Side-chain choices for an antibody against a DUF1993 protein

A largely helical surface that mixes charged side chains with glycines and nonpolar groups poses a chemical problem: a binder must fit closely while compensating the polar groups it takes out of water. An antibody Fv faced such a site on the DUF1993 domain-containing protein from Erythrobacteraceae. All structures and effects on binding here were computed, judged from a model's view of the interface rather than measured.

Target: MSYSTAAIATFNNVLGTLDHLAAKAEAAGLPDNLLADAKLADDMFPLETQFRIAINQAYMGLGRVWGMDIPLDEAAYATFAEVRERLAAARDRITEAEEREAAPSDAEIDMTLPNGMRFVMQAHEYLRDWTMPNVYFHASTAYGLLRREGLALGKVDFMGFLLRYAKPPAA

Starting antibody: VH: QVQLVETGGGLVQPGGSLRLSCEASEISLRHYPLTWVRQAPGKGLEWVSLIDDRGDEYLSDSLKGRFTVSRDNSKNTMNLEMNSLRAGDTAVYYCARGGTEDFYYMAVWGQGTTVTVSS VL: AIQLTQSPSSLSASVGDRVTITCQATHDIYNVLNWYQQKPGKAPKLLIYDATTLHTGVPSRFSGSGFGTTFTFTISSLQPEDIATYFCHQQLWRTLIFGPGTKVEIK

Predicted structure:
Amino acid sequence: MSYSTAAIATFNNVLGTLDHLAAKAEAAGLPDNLLADAKLADDMFPLETQFRIAINQAYMGLGRVWGMDIPLDEAAYATFAEVRERLAAARDRITEAEEREAAPSDAEIDMTLPNGMRFVMQAHEYLRDWTMPNVYFHASTAYGLLRREGLALGKVDFMGFLLRYAKPPAA
Amino acid sequence: QVQLVETGGGLVQPGGSLRLSCEASEISLRHYPLTWVRQAPGKGLEWVSLIDDRGDEYLSDSLKGRFTVSRDNSKNTMNLEMNSLRAGDTAVYYCARGGTEDFYYMAVWGQGTTVTVSS
Amino acid sequence: AIQLTQSPSSLSASVGDRVTITCQATHDIYNVLNWYQQKPGKAPKLLIYDATTLHTGVPSRFSGSGFGTTFTFTISSLQPEDIATYFCHQQLWRTLIFGPGTKVEIK
Repeated sequence: MSYSTAAIATFNNVLGTLDHLAAKAEAAGLPDNLLADAKLADDMFPLETQFRIAINQAYMGLGRVWGMDIPLDEAAYATFAEVRERLAAARDRITEAEEREAAPSDAEIDMTLPNGMRFVMQAHEYLRDWTMPNVYFHASTAYGLLRREGLALGKVDFMGFLLRYAKPPAA
Repeated sequence: QVQLVETGGGLVQPGGSLRLSCEASEISLRHYPLTWVRQAPGKGLEWVSLIDDRGDEYLSDSLKGRFTVSRDNSKNTMNLEMNSLRAGDTAVYYCARGGTEDFYYMAVWGQGTTVTVSS
Repeated sequence: AIQLTQSPSSLSASVGDRVTITCQATHDIYNVLNWYQQKPGKAPKLLIYDATTLHTGVPSRFSGSGFGTTFTFTISSLQPEDIATYFCHQQLWRTLIFGPGTKVEIK
């Protein structure tokens, strides 16, 4: 399995999880204003930004590793229905990336953060050590916020993609 | 409002073949698991097949080798090819779409199409 | 192989009564159990997924509980429109097994 195939699978798994969380929030009737208002701490991003950064991390990975020129989502998401639409759009771009050639695993990624810190990595390190930790961090934070707001969630809701591998006990 | 429509049902002799089609309108099938479920007259619900968002196909053990499921996201359709039909395959066949990618609960259902296998 | 049973197989109750249906699995299925309603001559309709989550638009008189092997479906106050057969369903292992159904009638 190539590094890029593994990354695509991970993007699909986590974005699928985020869609499931948003669907349950909508079905449970959680008010849309939680997207702007729910935070773990005053200095942490609200719930909508947790979803949006996870999406934007996928887009940045698709841009740097698959050469796709995707504008980042910079406007706040106002409703859970909109969150689901944006996740669907991201999933479509990931499907597009499956038909493209990824950069060589050792291709150079030169990333400078807004605070001036600079990281030079290989493409496989960028996805493994920057992109995926960020995607999981924000997905986990969204999970925690929704659960704290009263949504009935368990580990299965975060890891639904494992259900495809489940087997019954031997007969 | 009808979002899933099954077609292709009818009367067929044992050993015959039919192709069922499920077409979505007003909703997308892309990124959702799709399911065929059947119900014999006076009986309960029986799962027939699952095709996930990646196109991986799963059939009930008793139907493997005779039935094949497929999807065409560009046409917003799912199909069930049924071969070597038997009297026991007589049922209403429903198509259904999931609510999310990885959970196979059936959130949206069609109205069903009737298959009758009789000599 | 995984099997689901339901009890009772049928019941008759008065409008306003509390109705309880039990689903048993032969194997631990965690919370991955769903409930469907099927009215005579109609397609099934999803009521509850993941044991406890009401699907969008489902009245609050319906509820579900359970984890592991034993699951309960409750109608808190039976209404005339609730005449139907109720099926539990598990999706684990992609075998998508349904319970045999419970027929609910008004007395």

Numbering runs sequentially along each chain, and antibody residues are marked heavy or light. Each mutant was made from the best design so far and compared with it.

1. The first mutation was F to I at heavy position 103, in CDR-H3, where the ring lay against target H20, V156, G160 and L163. Predicted affinity was lower, and F stayed. The mutant could not be placed reliably; perhaps a branched chain could not replace a flat ring.

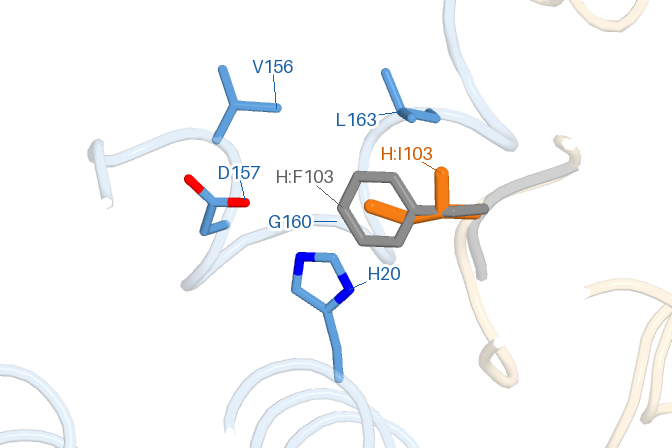
F (gray) to I (orange) at heavy position 103, with target H20, V156, D157, G160 and L163 in blue. The close-ups each come from a single predicted structure, whose polar contacts are dashed; the text goes by what most predictions agree on, which may be fewer bonds.

2. The same ring was exchanged in F to L at heavy position 103. This was predicted to be harmful and was dropped. No dependable pose emerged, but the result suggested that hydrophobicity alone was insufficient.

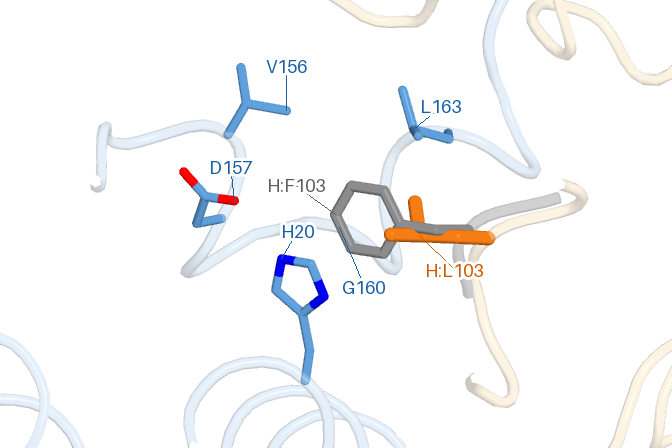
F to L at heavy position 103, with target H20, V156, G160 and L163.

3. F to Y at heavy position 103 added a hydroxyl to the ring on that patch. The predicted effect was negative, the pose was uncertain, and F remained. The hydroxyl may have lacked room or a hydrogen-bond partner.

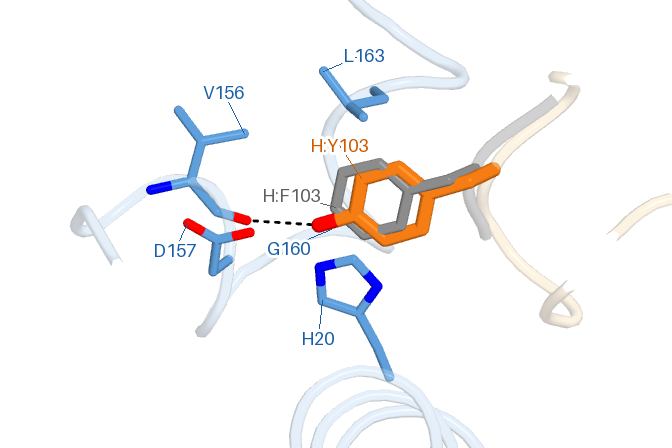
F to Y at heavy position 103, with target H20, V156, G160 and L163.

4. F to V at heavy position 103 offered the same patch a small, branched side chain. The mutant was expected to be a weaker binder and was set aside. Its placement was unresolved, though valine probably covered too little surface.

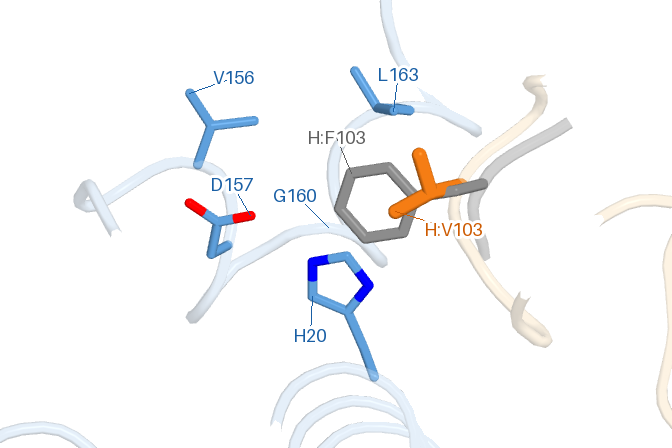
F to V at heavy position 103, with target H20, V156, G160 and L163.

5. In CDR-H1, Y to N at heavy position 32 replaced a residue that only grazed target R84. Predicted affinity fell, so Y was kept. The mutant had no trustworthy pose, and so faint an original contact did not explain the loss.

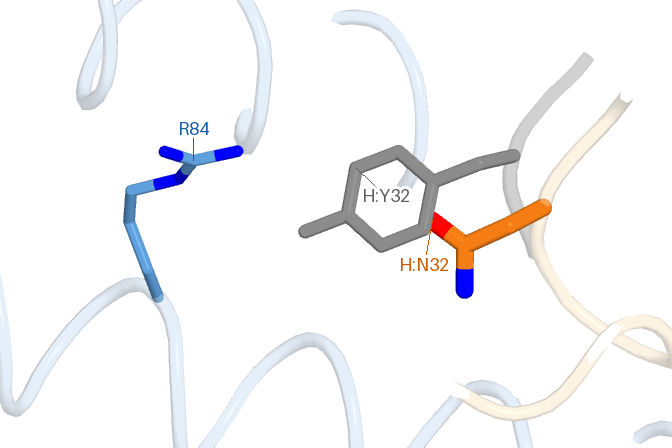
Y to N at heavy position 32, with target R84 and the mutant overlaid on the earlier pose.

6. D to E at heavy position 102 lengthened a CDR-H3 acid that touched target G160 and F161 and formed a salt bridge with target R164. The mutation was predicted to be harmful, and D stayed. No clear binding arrangement emerged; the longer reach may have misplaced the charge.

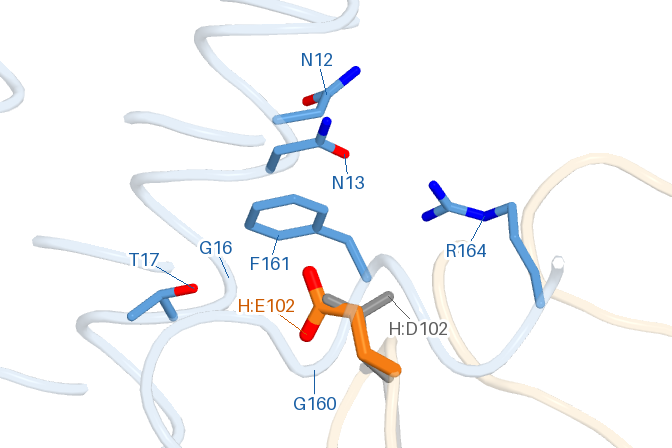
D to E at heavy position 102, with target N13, G16, G160, F161 and R164.

7. R to K at light position 94 altered a CDR-L3 residue that rested against target R164, despite their like charges, and hydrogen-bonded to its backbone. The swap was predicted to be harmless but no advance, so R was retained. Lysine kept the contact and bond without the close charge pairing, and light W93 gained contact with target P169. Either base apparently served.

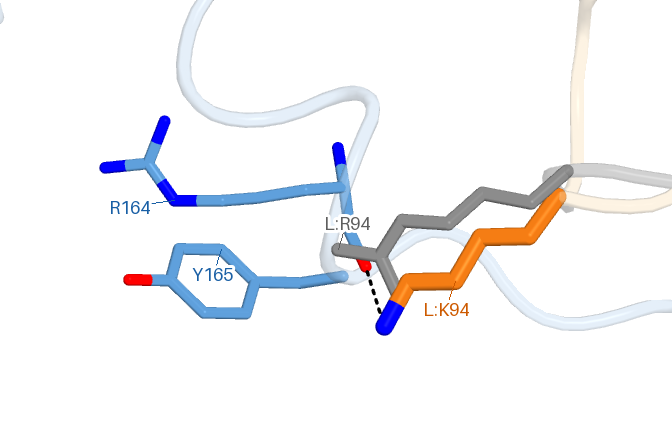
R to K at light position 94, with target R164 and Y165.

8. E to P at heavy position 101 removed a CDR-H3 salt bridge to target R91. Predicted affinity was far higher, making this the best design so far. Proline nestled against target G16, D19 and R91. It may have stiffened the loop and fitted the helix closely, while removing a negative charge from the vicinity of target D19.

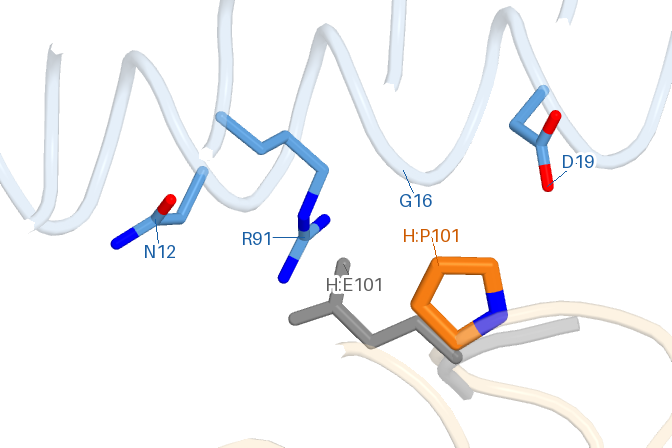
E to P at heavy position 101, with target N12, G16, D19 and R91.

9. In CDR-L1, N to Y at light position 31 enlarged a residue that merely brushed target V156 and D157. The predicted effect was positive, and the mutation was carried forward. Tyrosine lay along target G154, V156 and D157, hydrogen-bonding to their backbone and to the D157 side chain. Its length probably closed a gap that asparagine left open.

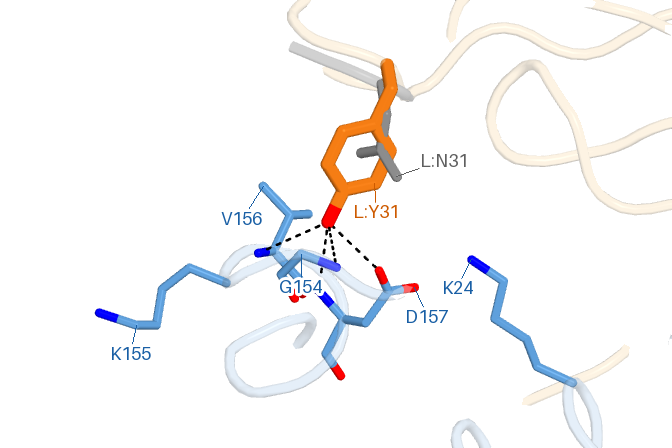
N to Y at light position 31, with target K24, G154, K155, V156 and D157.

10. Y to R at light position 31 replaced that ring beside target G154, V156 and D157 with a flexible cation. A weaker binder was expected, so Y stayed. Arginine made no lasting target contact, suggesting that a charge opposite to target D157 could not substitute for tyrosine's fit.

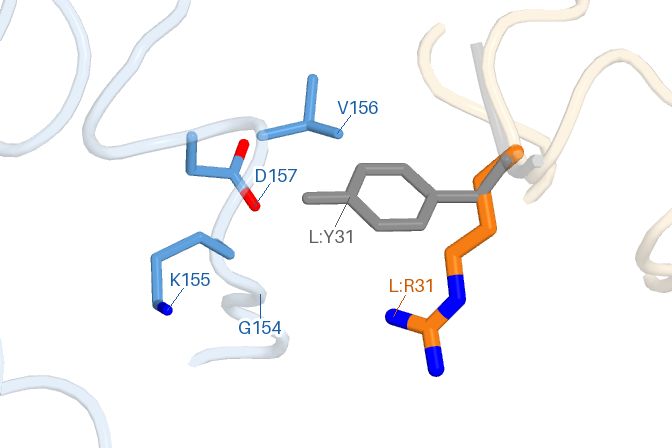
Y to R at light position 31, with target G154, K155, V156 and D157.

11. P to E at heavy position 101 put glutamate back where proline met target G16, D19 and R91. Predicted affinity was far lower, and P was kept. The antibody shifted, and glutamate hydrogen-bonded to target N12 instead of regaining its salt bridge. Despite new contacts elsewhere, heavy H31 lost its packing with target R91 and its bond to D92, and heavy G99 lost its bond to target R84. Proline had probably helped hold these neighbors in register.

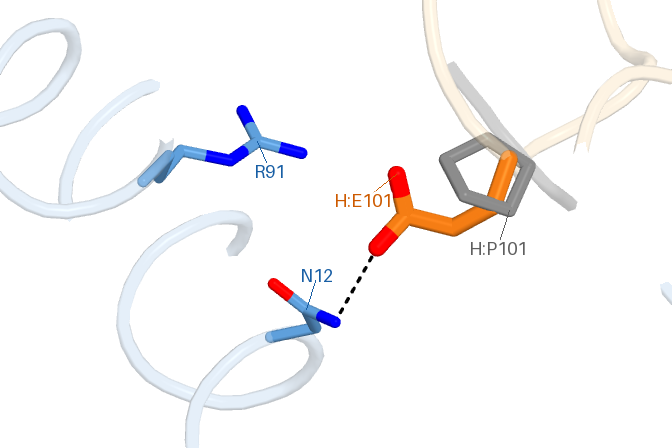
P to E at heavy position 101, with target N12 and R91 and the earlier antibody overlaid on the mutant's pose.

12. H to N at heavy position 31 changed a CDR-H1 residue that leaned on target R91 and D92 and hydrogen-bonded to the latter. The predicted effect was strongly negative, so H remained. In a displaced pose, asparagine bonded to target E98. Light Y30 and Y31 gained contacts, but heavy G99 parted from target R84, and heavy T100 from target H20. The histidine ring seemed to help set the antibody's orientation.

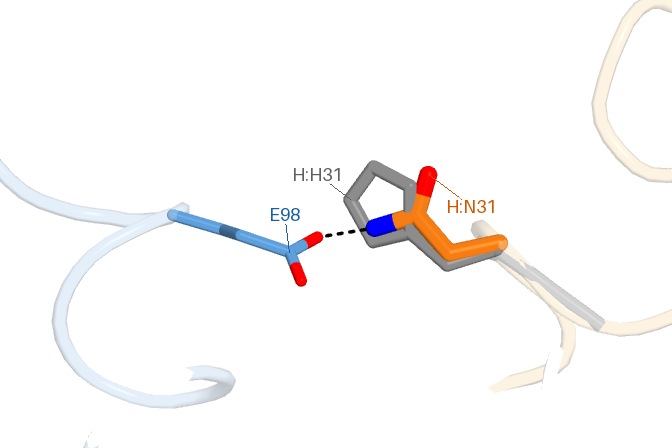
H to N at heavy position 31, with target E98 and the earlier antibody overlaid on the mutant's pose.

13. D to H at heavy position 102 exchanged the acid that touched target G160 and F161 and paired with target R164. This was predicted to be helpful and became the best design so far. Histidine gave up the salt bridge, kept the packing and also reached target N13 and G16, while heavy R54 gained a hydrogen bond to target Y165. Given the glutamate result, a flat ring over the glycines probably mattered more than added length.

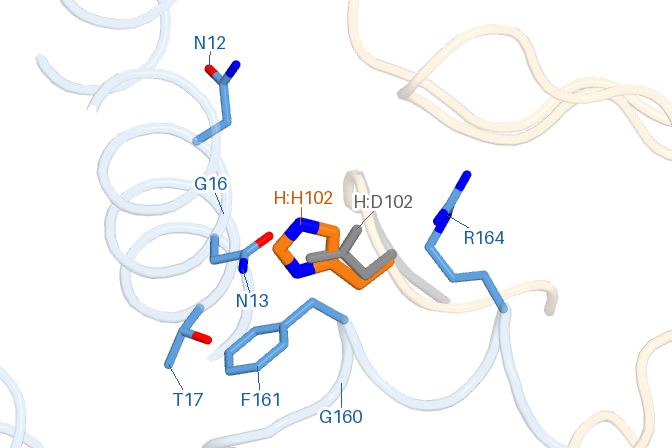
D to H at heavy position 102, with target N13, G16, G160, F161 and R164.

14. F to Q at heavy position 103 put an amide where the ring now contacted target H20, V156, D157, G160 and L163. The mutant was expected to be a much weaker binder and was discarded. Glutamine touched only target H20, and hydrogen bonds from heavy T100 to that residue and from light Y31 to the target V156 backbone disappeared. A flexible polar chain evidently suited this patch poorly.

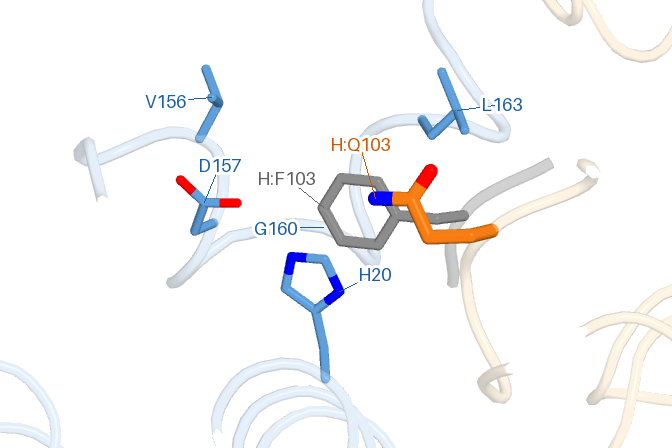
F to Q at heavy position 103, with target H20, V156, D157, G160 and L163.

The best design overall was mutant 13, combining heavy P101, heavy H102 and light Y31. Its interface was modelled with confidence, and its predicted affinity was far higher than that of the starting antibody.

Final antibody: VH: QVQLVETGGGLVQPGGSLRLSCEASEISLRHYPLTWVRQAPGKGLEWVSLIDDRGDEYLSDSLKGRFTVSRDNSKNTMNLEMNSLRAGDTAVYYCARGGTPHFYYMAVWGQGTTVTVSS VL: AIQLTQSPSSLSASVGDRVTITCQATHDIYYVLNWYQQKPGKAPKLLIYDATTLHTGVPSRFSGSGFGTTFTFTISSLQPEDIATYFCHQQLWRTLIFGPGTKVEIK

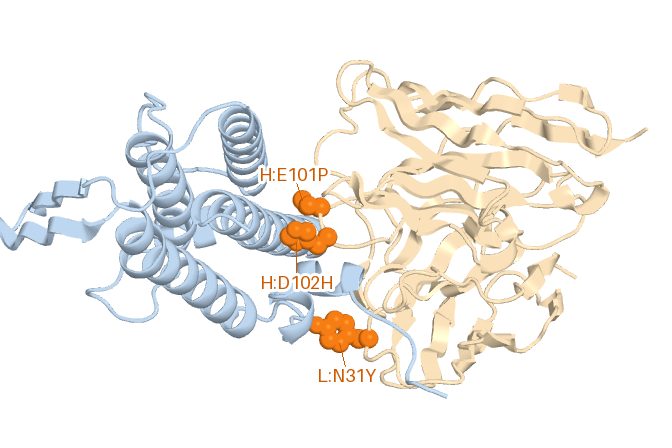
The whole final complex, with the target pale blue, the antibody pale orange and side chains that differ from the start as orange spheres.

For this target, the predictions favored a closely fitted CDR-H3: proline at heavy 101 against target G16, D19 and R91, histidine at heavy 102 across target G16 and G160, and phenylalanine at heavy 103 among target H20, V156 and L163. Around that loop, they favored rings able to hydrogen-bond, with histidine at heavy 31 facing target D92 and tyrosine at light 31 along the target backbone from G154 to D157. Tyrosine was preferred to asparagine at heavy 32, while light 94 accepted arginine or lysine.

The predictions argued against aliphatic, hydroxylated or amide replacements at heavy 103, asparagine at position 31 of either chain, and arginine at light 31. They also disfavored acids at heavy 101 and 102, where close packing appeared to be worth more than salt bridges to the target's arginines.